Mutating a minibinder against ribonuclease VapC

The target is bacterial ribonuclease VapC: MKYLLDTNVLVDYLRKNVRINEDVLESGAGISILTQGELYYGAFKSKAPEVNLVLIDDMISEYGFPVIDIDDKAVLEYARVKANLEEKGKRLEDLDLLIAASALSIKLTLVTRNVKHFERIKGLKLLRV

The binder starts as this 67-residue parent sequence: SLDAAERILDEYAERIAGHPRPRRTAQDARDALAKVRAGGLSPEQREEYEHALSVFMDRLIEQVRKL

Backbone model:
Amino acid sequence: MKYLLDTNVLVDYLRKNVRINEDVLESGAGISILTQGELYYGAFKSKAPEVNLVLIDDMISEYGFPVIDIDDKAVLEYARVKANLEEKGKRLEDLDLLIAASALSIKLTLVTRNVKHFERIKGLKLLRV
Amino acid sequence: SLDAAERILDEYAERIAGHPRPRRTAQDARDALAKVRAGGLSPEQREEYEHALSVFMDRLIEQVRKL
């Protein structure tokens, strides 16, 4: 597995019919448990929660995405990255930091639409989509 | 269209009968289709179900292509 898919990539797939790059899928892609949570939150805020929950689960099953837990290594990376960014007067939302830290902790490339948002994080590999 | 989706679902029904994954996707598509046809949805709810139906149908077509 080489890639971690950011939440907005999956939202674009689910809502805007934007395909996920086939080379990314073939090389192995997963999602954070926090991304799964963000997708479920979006479904509960929608006008049709039940069918949107089915869409999310069906996508995860169809692509066989591993759902990656937040473990102690990810939390350590999160603390290090957050402290480093704050020392430089920079901030990211905690969910974004935890997702990035998960990618760092297991050396995955984060696939995102917002490279500028994440490029501040030293050592994080990014793939723009 | 709803009628086009139903025709595809009916066409694939026998071909997918022995395949749990396409069968589940087809059922999700039929549930969404039935919800839209039953009425009583706001315009925004109807859009959500129609969008879901299109996603289920695209997935089903791809699954059947691989059989």

All structures and outcomes here are predictions, with no binding measurements behind them.

What does Q45D, in the binder's third helix, do to the design? It ranks far lower and is discarded. Binder Q45 rests against target K47, while the variant cannot be placed reliably on the target. An acid beside a lysine might seem attractive, but aspartate is shorter than glutamine and cannot donate a side-chain hydrogen bond, so reach or the amide itself may matter more than charge.

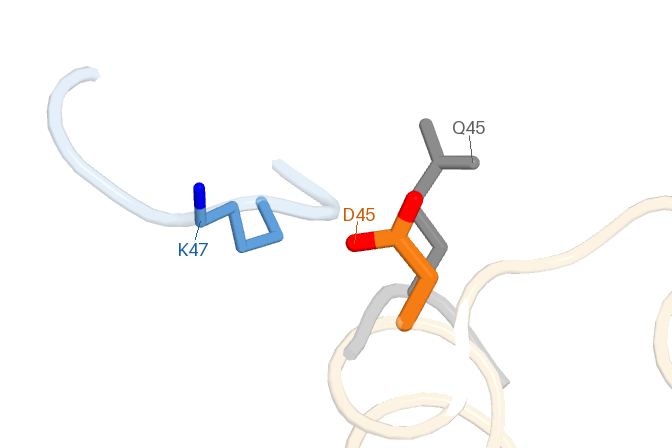
Binder Q45D beside target K47, with the old side chain gray, the new one orange and target residues blue. The close-ups each come from a single predicted structure, whose polar contacts are dashed; the text counts only contacts that most of the models share.

How does T25S/Q45D/E48D compare with the same parent sequence? It comes out far behind in the prediction, with no dependable binding geometry. In the parent sequence, T25 on helix 2 only grazes target D58, whereas E48 on helix 3 forms a salt bridge with target R15, hydrogen bonds to N52 and touches A48. A shorter acid could strain those links, but Q45D causes a large drop alone, so this round cannot judge the other two mutations.

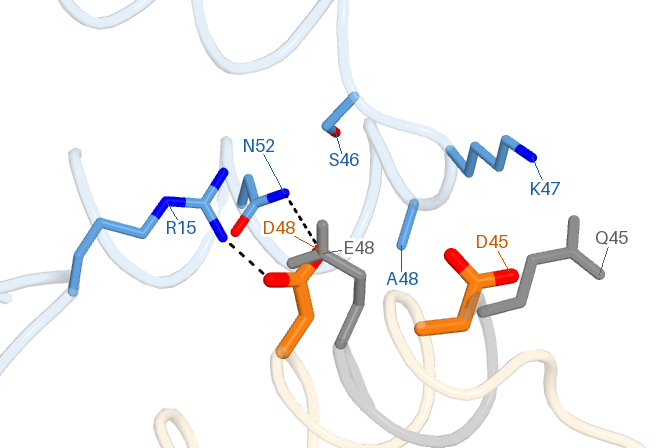
Binder E48D and Q45D near target R15, S46, K47, A48 and N52.

What follows from the charge reversal E48K? The variant is predicted to bind far worse, and its position on the target becomes uncertain. Lysine puts a positive charge where glutamate pairs with target R15, and it cannot accept a hydrogen bond from target N52. This site probably calls for an acid.

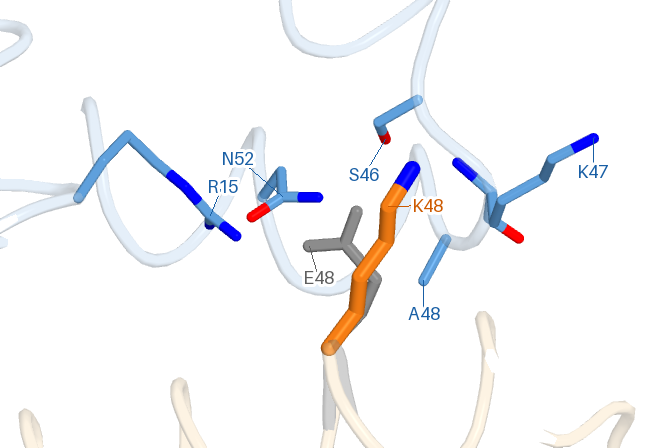
Binder E48K, laid onto the parent sequence's pose, near target R15, S46, K47, A48 and N52.

Where does D28K/H51F/R59F land? It ranks higher and becomes the parent sequence. On helix 2, binder D28 sits near the like charge of target D58; K28 makes a salt bridge there instead and still touches target V54. On helix 3, F51 gives up histidine's hydrogen bond to the target L14 backbone and lies against target L14, R15, N17 and L55.

Binder F59 gives up arginine's salt bridge to target D58 and its hydrogen bonds to target Y13 and the L55 backbone, and instead covers target Y13, D58, M59 and E62. Elsewhere, binder E48 gains hydrogen bonds to target S46 and the K47 backbone, while binder A52 loses contact with target L55. Charge matching and aromatic packing may both help, but this round does not separate them.

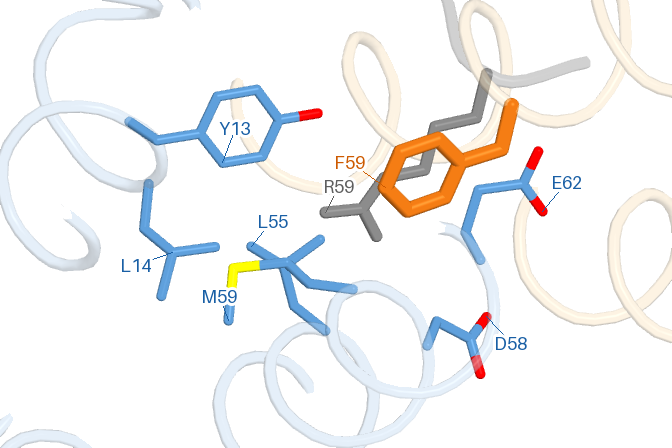
Binder R59F among target Y13, L14, L55, D58, M59 and E62.

What is the effect of V55I, which adds one carbon on helix 3? The design ranks about the same, so valine stays. Either side chain touches target L55, and the variant loses binder F51's contact with that leucine. The added bulk seems to bring no net gain in packing.

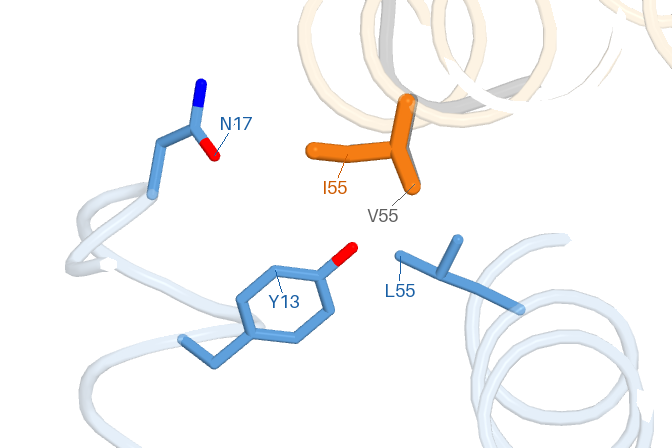
Binder V55I near target Y13, N17 and L55.

How does the binder fare with R21V/Q45D/D58L? It is predicted to bind far more weakly, and no trustworthy complex emerges. Valine cannot reproduce the salt bridge from R21, on helix 2, to target E62, or its hydrogen bond to the target S61 backbone. Binder Q45 now hydrogen bonds to the target K47 backbone, while the binder's own D58 merely brushes target N17. With Q45D present again, the cost of the other two mutations is unknown.

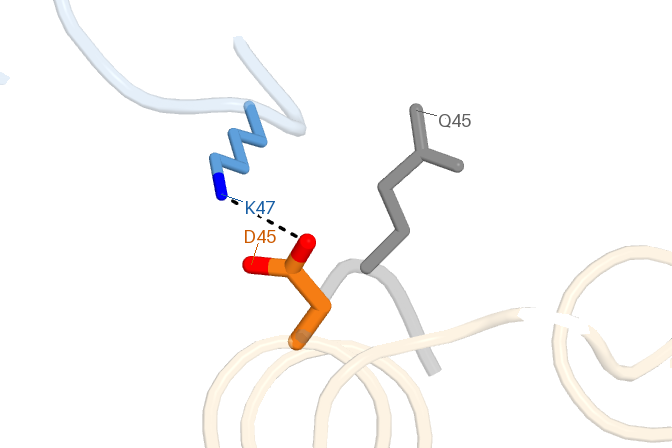
Binder Q45D next to target K47.

What happens when F56L replaces a ring on helix 3 with a branched chain? Predicted binding is about unchanged, and the parent sequence stands. Binder F56 touches target V51, V54, L55 and D58, whereas leucine reaches only D58, and binder F59 also loses target Y13. The contacts do not explain the tie, which suggests that the ring's broad packing is not essential.

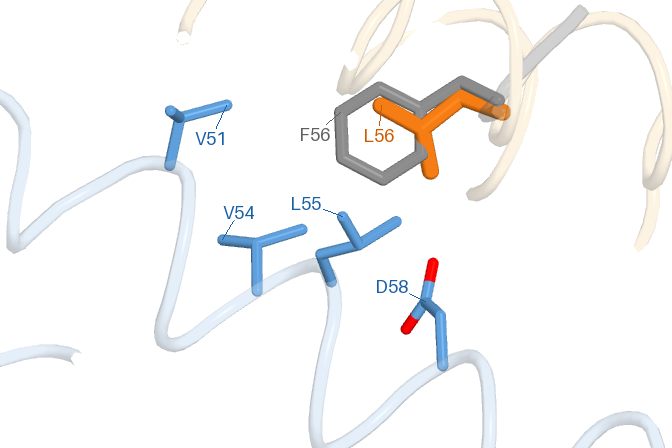
Binder F56L facing target V51, V54, L55 and D58.

What do the helix 3 mutations E44D/Y49D/F51I do together? They are expected to reduce affinity sharply, leaving the binder without a reliable placement. In the parent sequence, E44 leans on target K47, Y49 on target A48 and V51, and F51 on the target patch around R15 and L55. Replacing a ring with a charge beside nonpolar A48 and V51 is a plausible cause, though any of the three could contribute.

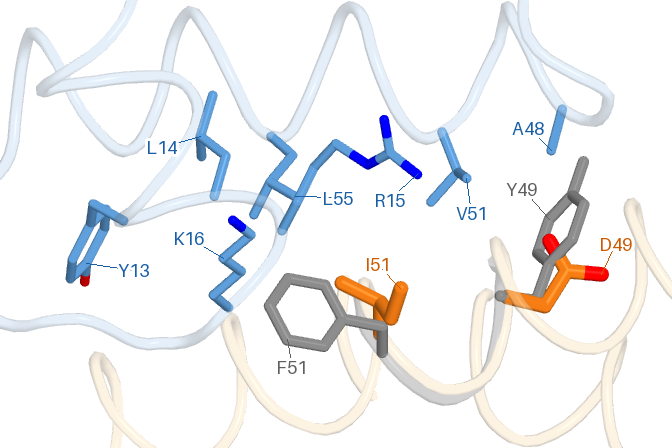
Binder F51I and Y49D, overlaid on the parent sequence's pose, near target L14, R15, A48, V51 and L55.

Does E62H, near the end of the binder's third helix, shift the ranking? It comes out about level and is not kept. The binder's glutamate only skims the target's E62, and histidine makes no lasting contact, so there is probably little repulsion to relieve. Binder R21 loses its hydrogen bond to the target S61 backbone at no evident cost.

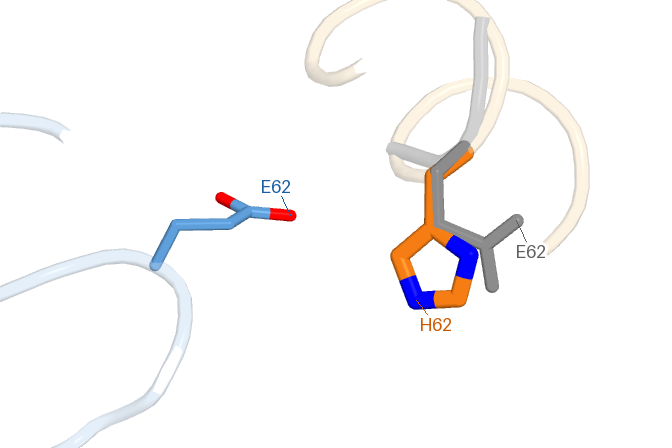
Binder E62H opposite target E62.

How does E44D/Y49E/A52K turn out? It ranks far lower, with no convincing bound arrangement. Binder Y49 and A52 both rest on target V51, so two charged side chains arrive at a nonpolar spot, one much larger than the alanine it replaces. Buried charge or crowding could explain the drop, although shortening binder E44 beside target K47 may also count.

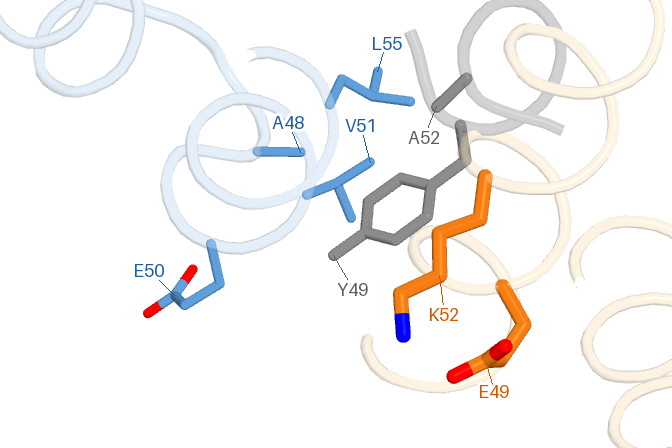
Binder A52K and Y49E near target A48, E50, V51 and L55.

What comes of Q45V/F59Y/Q63L, all on helix 3? The design falls far behind in the prediction. Binder V45 still touches target K47 but lacks the hydrogen bond to its backbone, and binder L63 loses glutamine's hydrogen bond to target E62. Binder Y59 touches only target Y63, leaving the patch that phenylalanine covers. New links from binder R21 and R24 to target E62 apparently cannot compensate, and since each mutation removes something, none can be blamed alone.

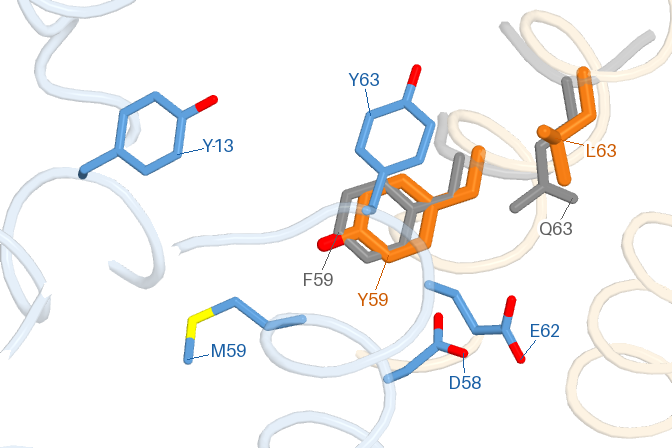
Binder F59Y and Q63L with target Y13, D58, M59, E62 and Y63.

What does K28R, one basic residue for another, change? It is predicted to bind more tightly and is carried forward. Like lysine, arginine lies against target V54 and D58 and forms a salt bridge with D58; the only addition is binder Q63 settling against target E62. Arginine's broad, flat guanidinium group may suit the carboxylate better, though the nearly identical contacts do not establish that.

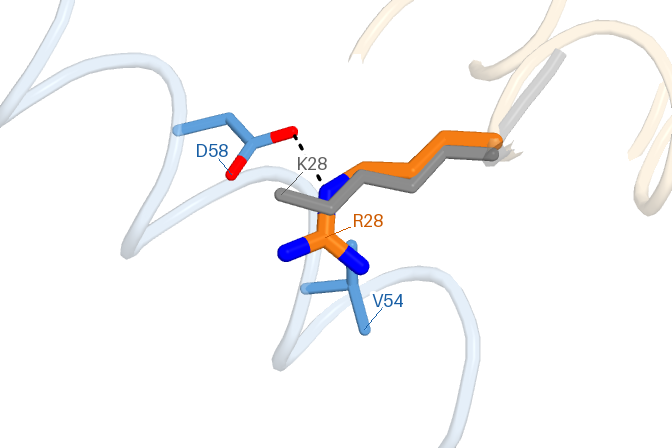
Binder K28R beside target V54 and D58.

How does A52G/F56A/F59L compare with this new parent sequence? It is predicted to bind far worse and has no well-defined pose. All three side chains shrink: A52 against target V51, F56 against target V51, V54, L55 and D58, and F59 against target D58, M59 and E62. Together they probably remove too much packing along the target helix, and glycine may also loosen the binder's own helix.

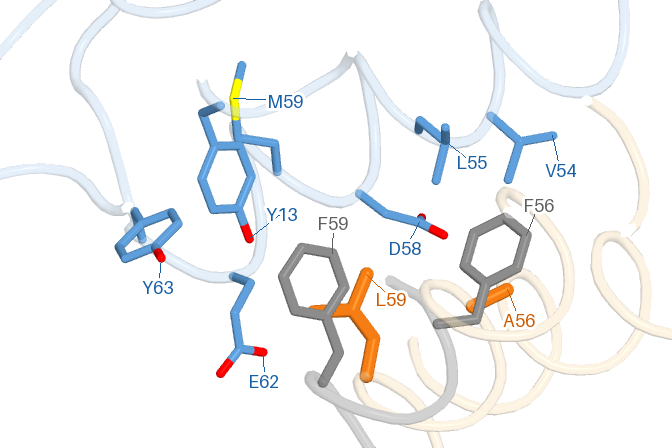
Binder F59L and F56A near target V54, L55, D58, M59, E62 and Y63.

And what of D58G in the binder's third helix? The ranking hardly moves, and the mutation is set aside. Neither aspartate nor glycine holds a steady contact with the target, so this position appears to contribute little to the interface. Binder R21's hydrogen bond to the target S61 backbone again disappears without a clear penalty.

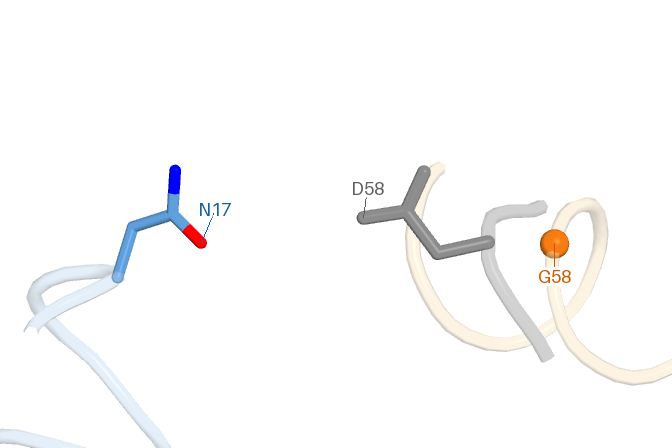
Binder D58G near target N17.

What does F59I do on its own? It is expected to reduce affinity greatly. Binder F59 spans target D58, M59 and E62, while isoleucine keeps only E62. Being hydrophobic is evidently insufficient here, probably because a short, branched side chain lacks the ring's reach and flat face.

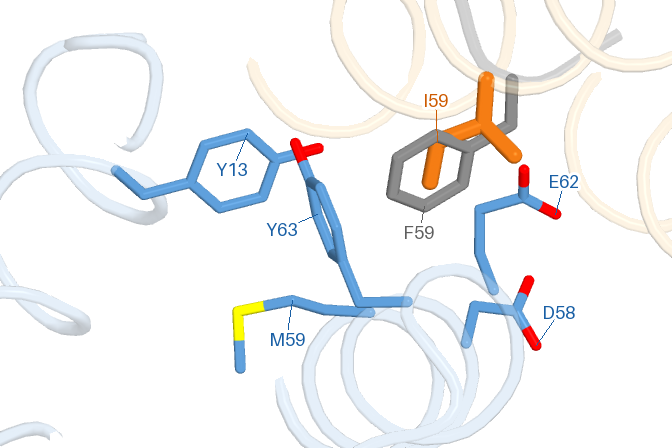
Binder F59I among target Y13, D58, M59, E62 and Y63.

How does the same position respond to F59E? This variant ranks far lower than the parent sequence. The ring's packing is gone, and the new carboxylate sits close to two target acids, D58 and E62; binder Q63 also stops resting against target E62. Repulsion likely adds to the cost of uncovering target M59.

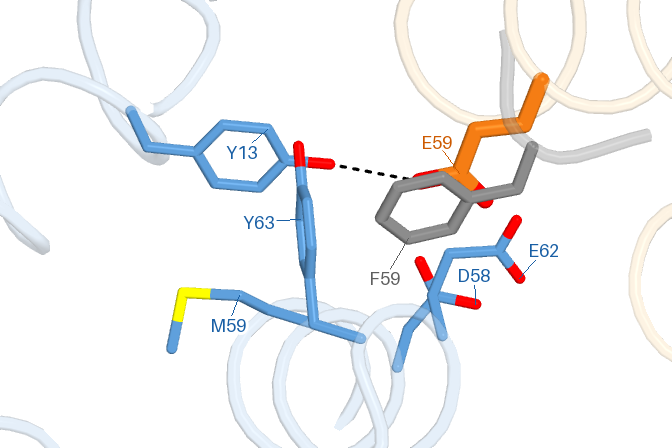
Binder F59E among target Y13, D58, M59, E62 and Y63.

Where does R21K/R28Y/E48Y stand? It comes out far behind in the prediction, with no secure placement on the target. The round alters three salt bridges: binder R21 to target E62, binder R28 to target D58, and binder E48 to target R15. Lysine retains its position's charge, but neither tyrosine does, and E48's hydrogen bonds to target S46, K47 and N52 are also at risk. Lost charge pairing is a likely explanation, although each mutation's share is unknown.

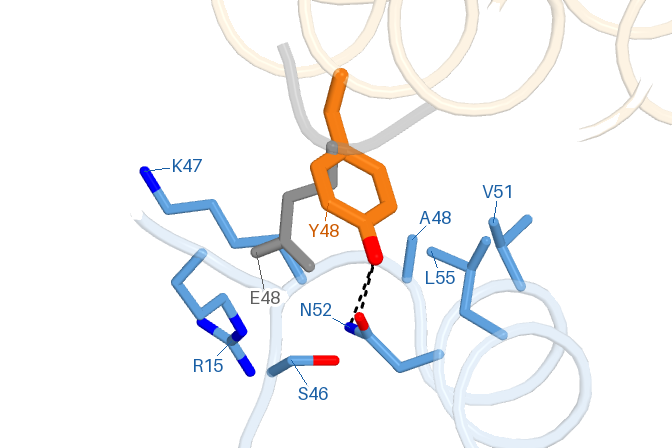
Binder E48Y near target R15, S46, K47, A48 and N52.

What results when F56Y adds a hydroxyl to the ring on helix 3? The design is predicted to bind better, and the mutation is kept. Tyrosine stays against target L55 and D58, lets go of V51 and V54, and hydrogen bonds to D58. Binder A52 no longer touches target V51, and binder R28 loses its packing on target D58 but keeps the salt bridge. Since leucine at this position sheds packing with little effect, the new hydrogen bond is the likeliest source of the gain.

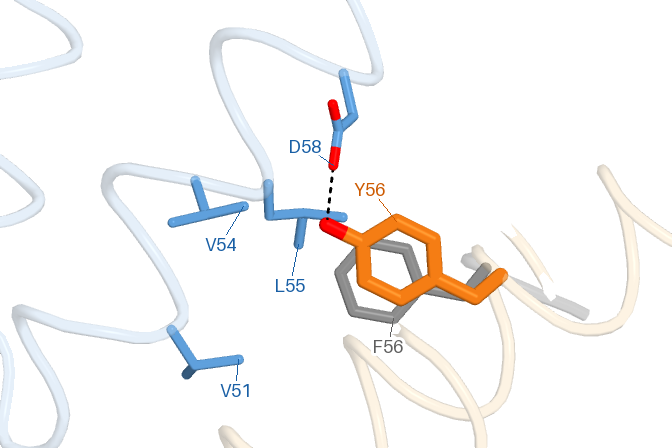
Binder F56Y facing target V51, V54, L55 and D58.

The best design overall carries D28R/H51F/F56Y/R59F and ranks far higher than the start, with a confidently predicted interface: SLDAAERILDEYAERIAGHPRPRRTAQRARDALAKVRAGGLSPEQREEYEFALSVYMDFLIEQVRKL

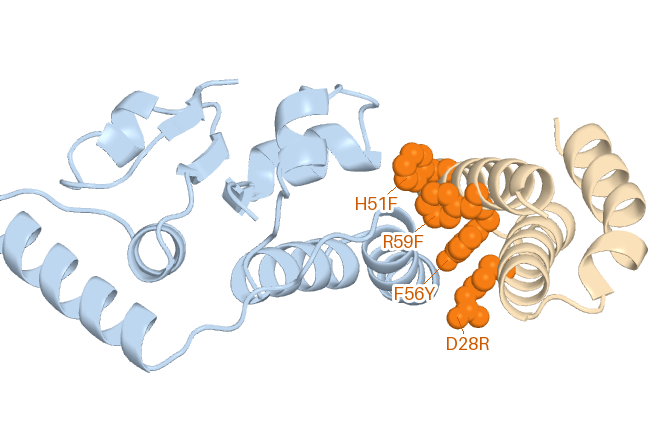
The whole final complex, with the target pale blue, the binder pale orange and the side chains that differ from the start as orange spheres.

Against VapC, the predictions favor a binder that covers the nonpolar surface at target V51, L55 and M59 and matches the charges around it. In the final model, binder Y49 covers target A48 and V51, binder F51 lies on target R15 and L55, binder V55 on target L55 and M59, and binder F59 on target M59, E62 and Y63. Of these positions, 59 has the clearest requirement, with phenylalanine far ahead of isoleucine or glutamate, while 55 accepts valine or isoleucine. Phenylalanine at 51 is supported only in combination with other mutations.

Around that core, the predictions favor arginine at binder position 28 and tyrosine at 56, both engaging target D58, along with glutamate at 48 for target R15 and N52 and glutamine at 45 for target K47. Binder R21 and Q63 hold target E62, though neither is tested alone. The changes to avoid are aspartate at 45, a positive charge at 48, acids facing target D58 and E62, and, on evidence from combined mutations only, charges at 49 and 52 or shrinking 52, 56 and 59 together.